# Substitutions in a minibinder against a Cytophagales DUF2911 protein

The target was a DUF2911 domain-containing protein from Cytophagales.

Target sequence: MKYFILLIFLASFTQIEAQTNGASYKMSSNTVDEMDIVIKYERLKLNGRDVWGTEIPYNMVWKPGITKPPVLTIDRAAEIGQTKLTAGSYSIFTIPGNRYWTVMITPESEVYDQEKVLTTLQVPVKSTPGKVEQMQFSINNYGYVIFAWDNIHWSFEIDPL

Starting binder sequence: DRRRKAQEQMDRAADLRRRFLEAGGLTEAEADVLPELLFSGDFENPELRAIVERVLGPDALDQ

A model of the two together, with the target as the first chain:
């Protein structure tokens, strides 16, 4: 009886933890000039919030997501922001701005370290009609990673070597 | 040229999104997936085409 009850609670607890610890992630992928590009990121919704310049301050480092930054994986060498990067996984951090964002590519890490930034890009902010409720990263057929959330979008190029 | 074509594709995605917002009639599930489908730029994607045809009409992607 006691061990059966314990097993039931462990199974229920494991199921609940899997449900709550099942991180809500999205993944986008594309192949450009035989290079596979994958971006994995946390789901993030507006939920009625006003995010730019308020919840997410301008001119401060922001990792897109809740706990972890997006992870960009390339299976071949590529140029990003005039820097050659080898095949591997990289983290994306940002500095939001009104007209431009700064995008920083680092070795894969959950924590931003400015001393480890591999390349930095300035990306122009474009308006998106309405509000994109769910934060999204996409990869188009020209090797652009596109961020869209709320009323803006921006992009940067991954150029296969 | 690649940069210009990528910008044109993103502009087309934004324009289609505007048209969807004006037309209305998206389900919650469709609204959640639509921005990714549009910005990925694969306008031959069957999921995207099905939504476009239902909401905007059968020739909407042809302008």
């Amino acid at each position: 009886m006691k061990y059966f009850i314990l097993l039931i609670f462990l199974a229920s607890f494991t199921q609940i933890e899997a449900q709550t610890n099942g991180a809500s992630y999205k993944m986008s992928s594309n192949t450009v000039d035989e290079m596979d590009i994958v971006i994995k990121y946390e789901r993030l919704k507006l939920n009625g919030r006003d995010v730019w310049g308020t919840e997410i301050p301008y001119n401060m480092v922001w990792k897109p997501g809740i706990t972890k930054p997006p992870v960009l994986t390339i299976d071949r060498a590529a140029e990003i922001g005039q820097t050659k990067l080898t095949a591997g996984s990289y983290s994306i951090f940002t500095i939001p701005g009104n007209r431009y964002w700064t995008v920083m590519i680092t070795p894969e890490s959950e924590v931003y370290d400015q001393e480890k930034v591999l390349t930095t890009l300035q990306v122009p902010v474009k308006s998106t009609p309405g509000k994109v409720e769910q934060m999204q990263f996409s990869i188009n057929n020209y090797g652009y990673v596109i961020f869209a959330w709320d009323n803006i979008h921006w992009s940067f190029e991954i150029d296969p070597l | 040229d690649r940069r210009r074509k990528a910008q044109e594709q993103m502009d087309r995605a934004a324009d289609l999104r505007r048209r969807f917002l004006e037309a209305g009639g998206l389900t919650e599930a469709e609204a959640d997936v639509l921005p990714e489908l549009l910005f990925s730029g694969d306008f031959e994607n069957p999921e995207l085409r099905a939504i476009v045809e239902r909401v905007l009409g059968p020739d909407a992607l042809d302008q």

All structures and outcomes were computed rather than measured, with each effect reflecting how a structure prediction model rated the interface.

## 1. Lys5 to Val and Phe39 to Asp

In the starting binder, Lys5 in helix 1 lay against target Tyr142, and Phe39 in helix 2 covered target Ile146, Ala148 and His153. Replacing both was predicted to destabilize the complex severely. The variant could not be placed reliably. A carboxylate probably suited that largely nonpolar patch poorly, although Val5 may also have contributed.

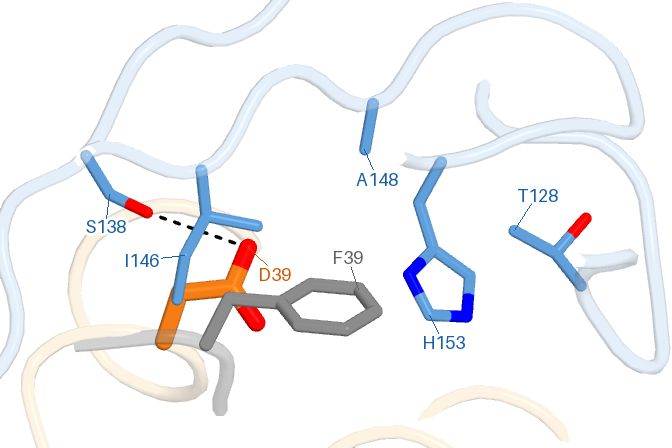
Phe39 to Asp near target Ile146, Ala148 and His153, with the old side chain gray, the new one orange and target residues blue. Each close-up shows one of several predicted models, with close polar atoms joined by dashes; the text follows the consensus of the predictions, so the two can differ.

## 2. Ala6 to Leu

Binder Ala6, in helix 1, rested on target Tyr142 and Tyr144. With leucine, predicted affinity was essentially unchanged, and the starting design remained the current lead. Leu6 touched target Tyr144 and Ile146, while gains and losses elsewhere appeared to cancel.

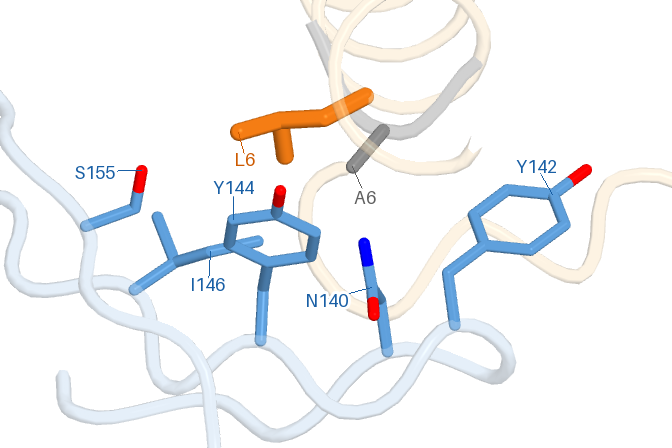
Ala6 to Leu beside target Tyr142, Tyr144 and Ile146.

## 3. Ala6 to Phe

The same alanine, against the target tyrosines, was next replaced by an aromatic residue. This variant performed about as well as the current lead in silico and was not kept. Phe6 reached target Asn140, Tyr144, Ile146 and Ser155, but binder Met10 and Pro35 each lost some packing, possibly offsetting the broader contact.

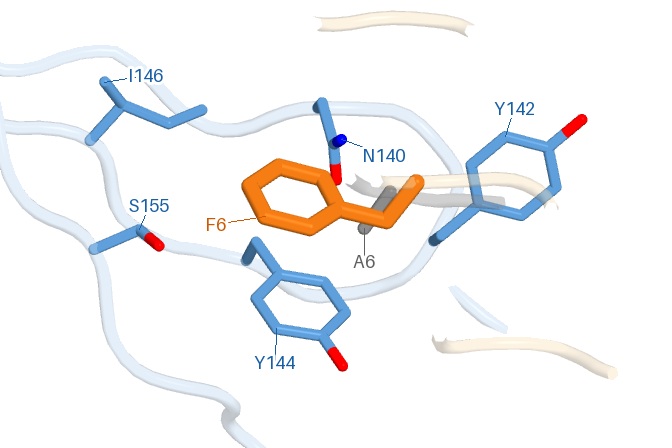
Ala6 to Phe among target Asn140, Tyr144, Ile146 and Ser155.

## 4. Arg2 to Glu

Binder Arg2, near the start of helix 1, formed salt bridges with target Asp33, Glu157 and Asp159 and leaned on Tyr142. Predicted affinity fell sharply when its charge was reversed. No dependable binding geometry emerged, most likely because glutamate was repelled by the acidic cluster that had attracted arginine.

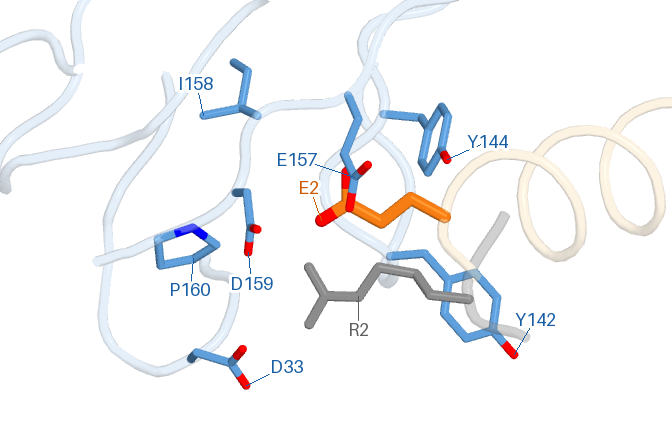
Arg2 to Glu, overlaid on the earlier pose, with target Asp33, Tyr142, Glu157 and Asp159.

## 5. Lys5 to Pro and Ser40 to Glu

Binder Lys5 contacted target Tyr142, while Ser40 in helix 2 only grazed target Ser138 through Asn141. The modelled interaction became much weaker. The binder's placement was uncertain. Proline lacks the backbone amide hydrogen and may have disturbed helix 1, but its effect could not be separated from that of Glu40.

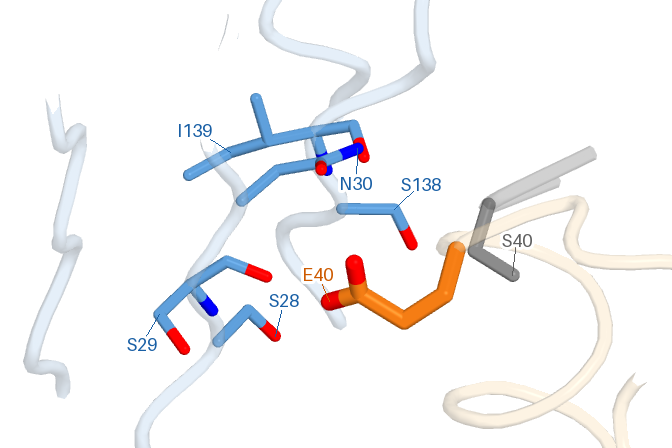
Ser40 to Glu, overlaid on the earlier pose, near target Ser29, Asn30, Ser138 and Ile139.

## 6. Lys5 to Asn and Glu36 to Leu

Binder Lys5 sat on target Tyr142. Glu36, in helix 2, made a salt bridge with target Lys26 and hydrogen bonds to Ser28 and, through its own backbone, Gln136. The variant underperformed by a wide margin in silico. It gave no trustworthy pose, so either the lost polar contacts or asparagine's low helix propensity could have been responsible.

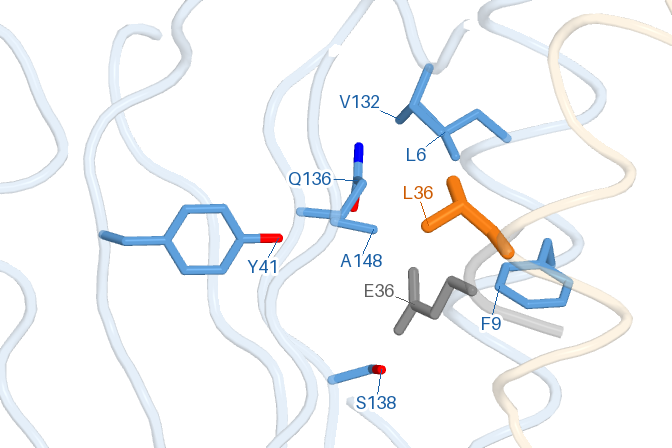
Glu36 to Leu with target Tyr41, Val132, Gln136 and Ser138.

## 7. Arg17 to Lys

Binder Arg17, in helix 1, hydrogen-bonded to the backbone of target Pro129 and Lys131 and touched Val132. Lysine was predicted to strengthen binding greatly, and this variant became the current lead.

The binder shifted, with Lys17 lying on target Pro129 and hydrogen-bonding to His153 and the Ser127 backbone. Binder Arg3 gained a salt bridge with target Asp159, and binder Leu26 and Ala31 met target Pro129 and Gly130, respectively, although binder Gln9 and Met10 lost contacts. Since the charge was conserved, the benefit probably came from how the shorter side chain let the binder settle.

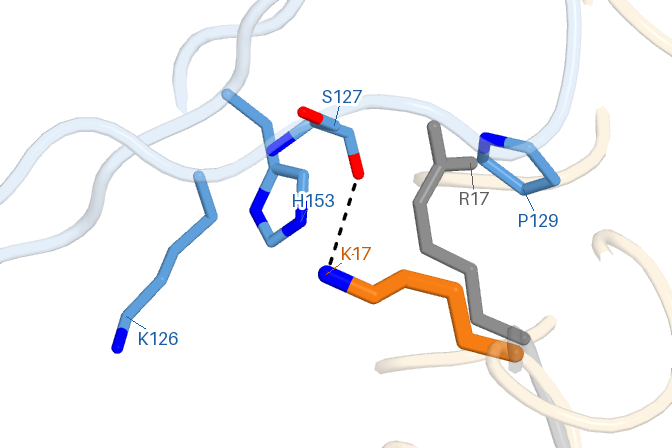
Arg17 to Lys, with the old binder overlaid on the new pose, near target Ser127, Pro129 and His153.

## 8. Ala6 to Pro and Asp32 to Ser

Binder Ala6 now touched target Tyr142, while Asp32 in helix 2 hydrogen-bonded to the backbone of target Glu133 and Gln134 and, through its own backbone, to Gln136. The pair was predicted to destabilize the complex greatly. No reliable arrangement was found. Proline may have distorted helix 1, and serine may have failed to hold the target loop.

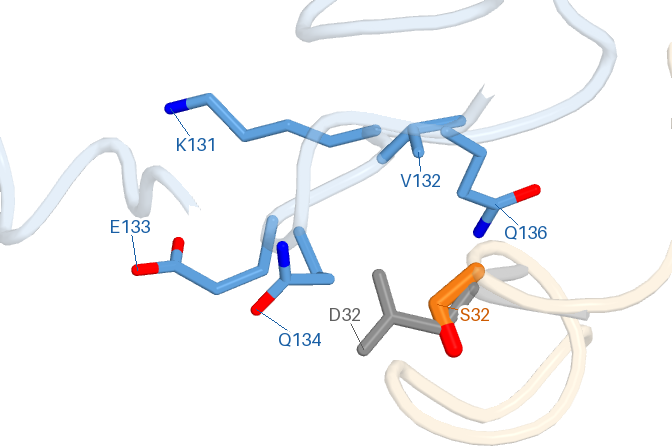
Asp32 to Ser, overlaid on the earlier pose, beside target Glu133, Gln134 and Gln136.

## 9. Lys17 to Trp and Phe20 to Ser

Binder Lys17 engaged target Ser127, Pro129 and His153, whereas Phe20, a turn further along helix 1, only brushed Pro129. Predicted affinity rose, and both substitutions were carried forward.

The pose moved again. Trp17 lay across target Thr128, Pro129 and Val132, and Ser20 made no lasting contact. Binder Gln9 gained a hydrogen bond to target Asn141, and binder Met10 packed against target Tyr144 and Ile146, while binder Leu26, Ala31 and Asp32 gave up contacts with the target loop. The broad indole ring plausibly suited the nonpolar proline and valine, although neither substitution was tested alone.

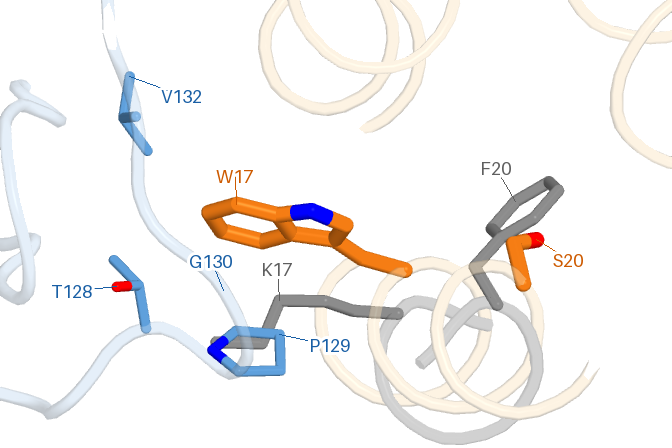
Lys17 to Trp and Phe20 to Ser, with the old binder overlaid on the new pose, near target Thr128, Pro129 and Val132.

## 10. Ala6 to Arg and Pro35 to Gly

Binder Ala6 lay against target Tyr142 and Tyr144, and Pro35 in helix 2 made marginal contact with target Gln136. The modelled interaction weakened drastically. The variant could not be positioned with confidence. Arginine may have been hard to accommodate beside the tyrosines, or flexible glycine may have loosened helix 2.

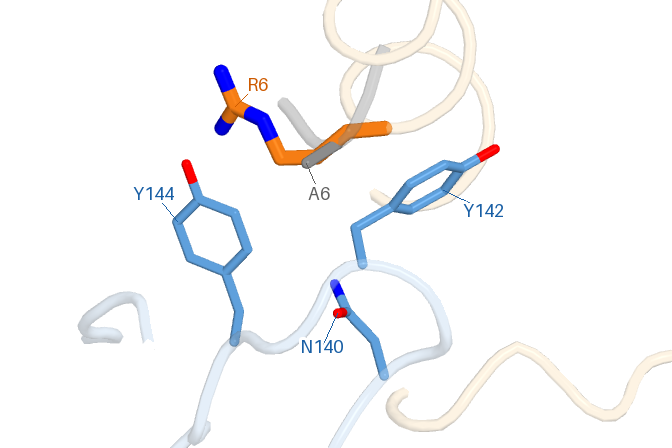
Ala6 to Arg beside target Asn140, Tyr142 and Tyr144.

## 11. Gln63 to Glu

Gln63, the binder's last residue, lay in a loop with no persistent target contact. Predicted affinity held steady, and the substitution was not retained. Glu63 likewise stayed off the interface, which probably explained why its charge mattered little.

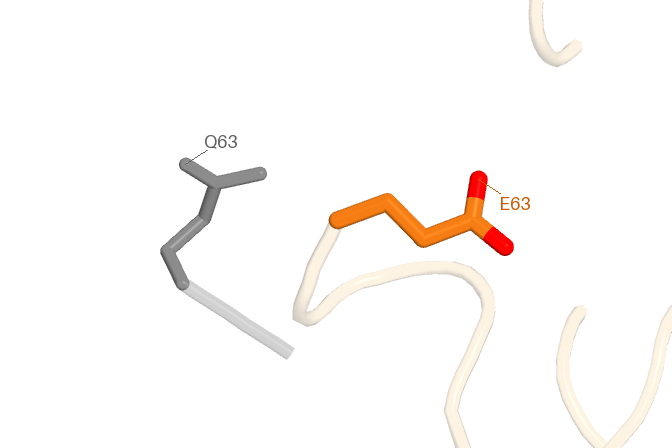
Gln63 to Glu, with the old binder overlaid on the new pose and no target residue close enough to draw.

## 12. Arg2 to Lys and Gly41 to His

Binder Arg2 formed a salt bridge with target Asp33 and both packed against Tyr142 and hydrogen-bonded to its backbone. Gly41, in a binder loop, skimmed target Asn141. The substitutions were predicted to weaken binding substantially.

Lys2 stayed on target Tyr142 but paired with Glu157 and Asp159, and His41 found no steady partner. Binder Gln9 lost its hydrogen bond to target Asn141. Positive charge alone may have been insufficient at position 2, or the loop may have needed glycine's conformational freedom.

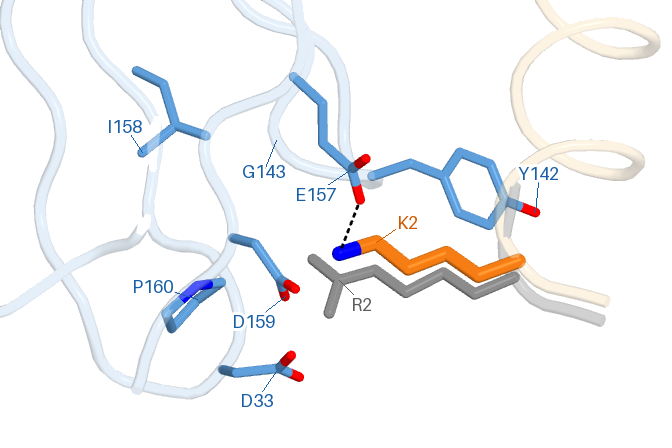
Arg2 to Lys among target Asp33, Tyr142, Glu157 and Asp159.

## 13. Asp32 to Glu

In the current lead, binder Asp32 hydrogen-bonded through its backbone to target Gln136. Lengthening the side chain left the modelled interaction about as strong, and aspartate was kept. Glu32 only grazed target Gln134 and Gln136, suggesting that the hydrogen bond contributed little in this pose.

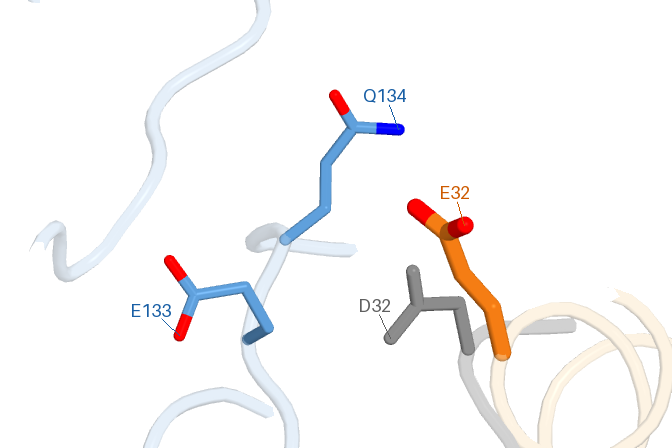
Asp32 to Glu near target Glu133 and Gln134.

## 14. Arg3 to Ile and Ala6 to Leu

Binder Arg3, in helix 1, lay along target Glu157 and formed a salt bridge with it, while Ala6 touched target Tyr142 and Tyr144. The variant underperformed heavily in silico.

Ile3 made only a backbone hydrogen bond to target Tyr144, Leu6 met target Tyr144 and Ile146, and binder Gln9 and Met10 changed partners. Leu6 had been tolerated in variant 2, which pointed to the lost salt bridge, although that test preceded the pose shifts.

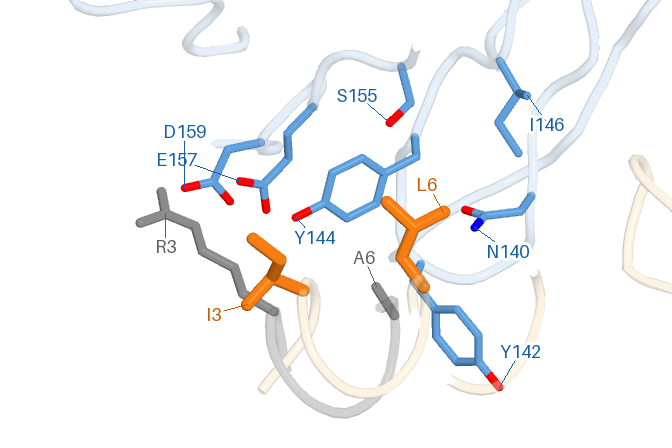
Arg3 to Ile and Ala6 to Leu with target Tyr142, Tyr144, Ile146 and Glu157.

## 15. Arg2 to Tyr and Phe39 to Ser

Binder Arg2 engaged target Asp33 and Tyr142, and Phe39 covered target Ile146 and His153. Predicted affinity fell steeply. Tyr2 preserved the packing on target Tyr142 without the polar bonds, and Ser39 scarcely reached target Ser138, Asn140 and Ile146. Losing either the charge pair or the hydrophobic cover could have caused the decline.

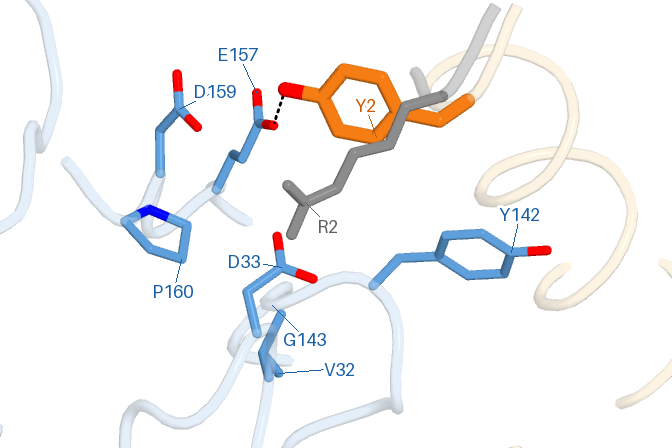
Arg2 to Tyr near target Asp33, Tyr142, Glu157 and Asp159.

## 16. Leu21 to Ile and Ser40 to Lys

Binder Leu21, in helix 1, rested on target Pro129, and Ser40 lightly touched target Asn30 and Ile139 through Asn141. Together the substitutions were predicted to stabilize the complex, and the variant became the current lead.

Ile21 remained on target Pro129, while Lys40 hydrogen-bonded to the backbone of target Ser29. Contact with target His153 passed from binder Phe39 to Trp17. Lysine's longer reach offered a plausible explanation, but a contribution from isoleucine could not be excluded.

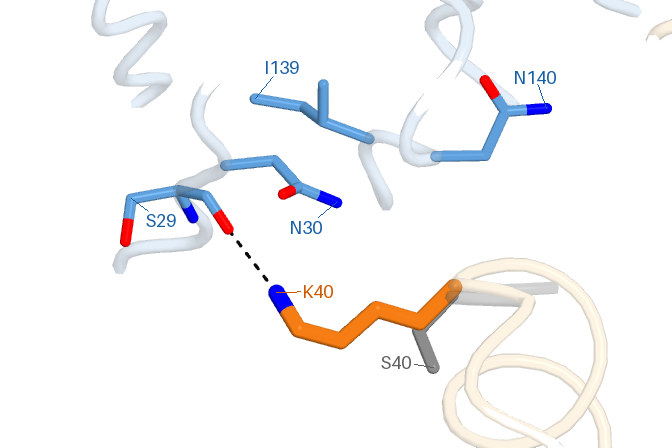
Ser40 to Lys beside target Ser29, Asn30, Ile139 and Asn140.

## 17. Arg3 to Met and Glu36 to Ile

Binder Arg3 now formed salt bridges with target Glu157 and Asp159. Binder Glu36 paired with target Lys26 and made a backbone hydrogen bond to Gln136. The modelled interaction became weaker. Met3 hardly touched target Tyr144 and Glu157, and Ile36 lay against target Gln136. Salt bridges disappeared at both sites, and the new packing apparently did not compensate.

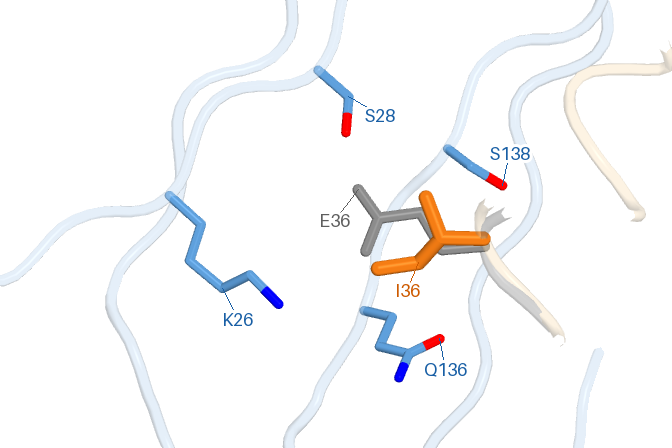
Glu36 to Ile with target Lys26, Ser28, Gln136 and Ser138.

## 18. Arg3 to Leu and Met10 to Ser

Binder Arg3 paired with target Glu157 and Asp159, and Met10 in helix 1 lay on target Tyr144. These substitutions were predicted to weaken binding greatly. Leu3 contacted target Tyr144, Ser10 only brushed target Ile146 and His153, and binder Trp17 exchanged target Thr128, Pro129 and His153 for Lys131. Removing charge and nonpolar bulk together seemed to unsettle contacts further along the helix.

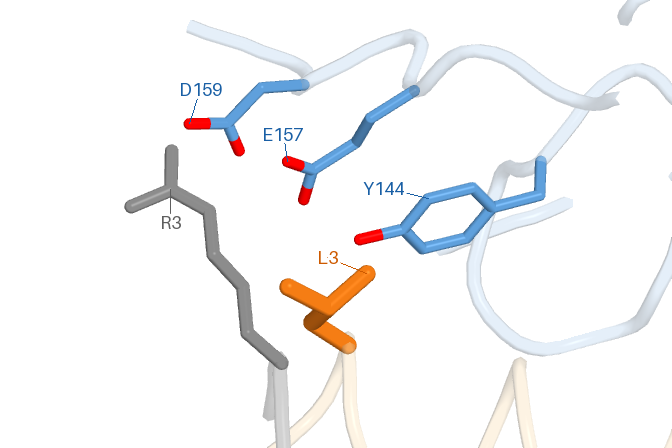
Arg3 to Leu near target Tyr144, Glu157 and Asp159.

## 19. Glu36 to Leu

Binder Glu36, the partner of target Lys26 and Gln136, was replaced on its own. Predicted affinity stayed about level, and the current lead was retained. Leu36 packed against target Gln136 and Ser138, perhaps making up for the salt bridge. This suggested that losing binder Lys5 had hurt variant 6 and losing Arg3 had hurt variant 17, although the former had a different background and the latter carried Ile36.

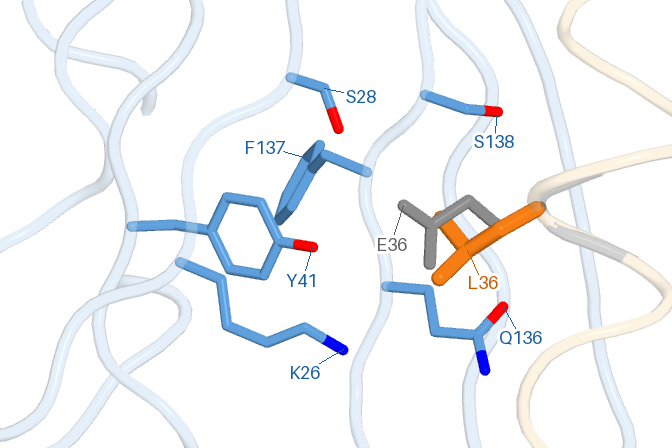
Glu36 to Leu beside target Lys26, Ser28, Gln136 and Ser138.

## The final design and what the predictions favor

Variant 16 was the best overall and far outperformed the starting binder in silico. It differed by Arg17 to Trp, Phe20 to Ser, Leu21 to Ile and Ser40 to Lys.

Final binder sequence: DRRRKAQEQMDRAADLWRRSIEAGGLTEAEADVLPELLFKGDFENPELRAIVERVLGPDALDQ

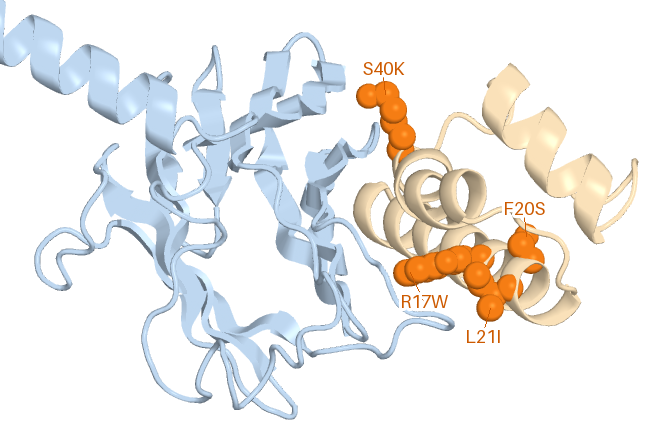
The final complex, with the target pale blue, the binder pale orange and side chains that differ from the start as orange spheres.

The predictions favor arginine at binder positions 2 and 3, near the target's acidic Asp33, Glu157 and Asp159. In the final model, Arg3 supplied the salt bridges and Arg2 rested on target Tyr142. They also favor keeping binder Lys5, Ala6, Gln9 and Met10 over target Asn141, Tyr142 and Tyr144, where enlarging Ala6 brought no gain. Around target Pro129, the preferred combination was aromatic Trp17 and aliphatic Ile21, flanked by binder Arg18. In helix 2, it was hydrophobic Phe39 on target Ile146 and a long hydrogen-bond donor, Lys40, reaching target Ser29. Binder positions 32, 36 and 63 each tolerated a single substitution.

The clearest feature to avoid is negative charge at binder position 2. On the less direct evidence of paired substitutions, the predictions also disfavor nonpolar replacements for Arg3, proline early in helix 1, and small polar or acidic residues in place of the hydrophobic side chains at positions 10 and 39.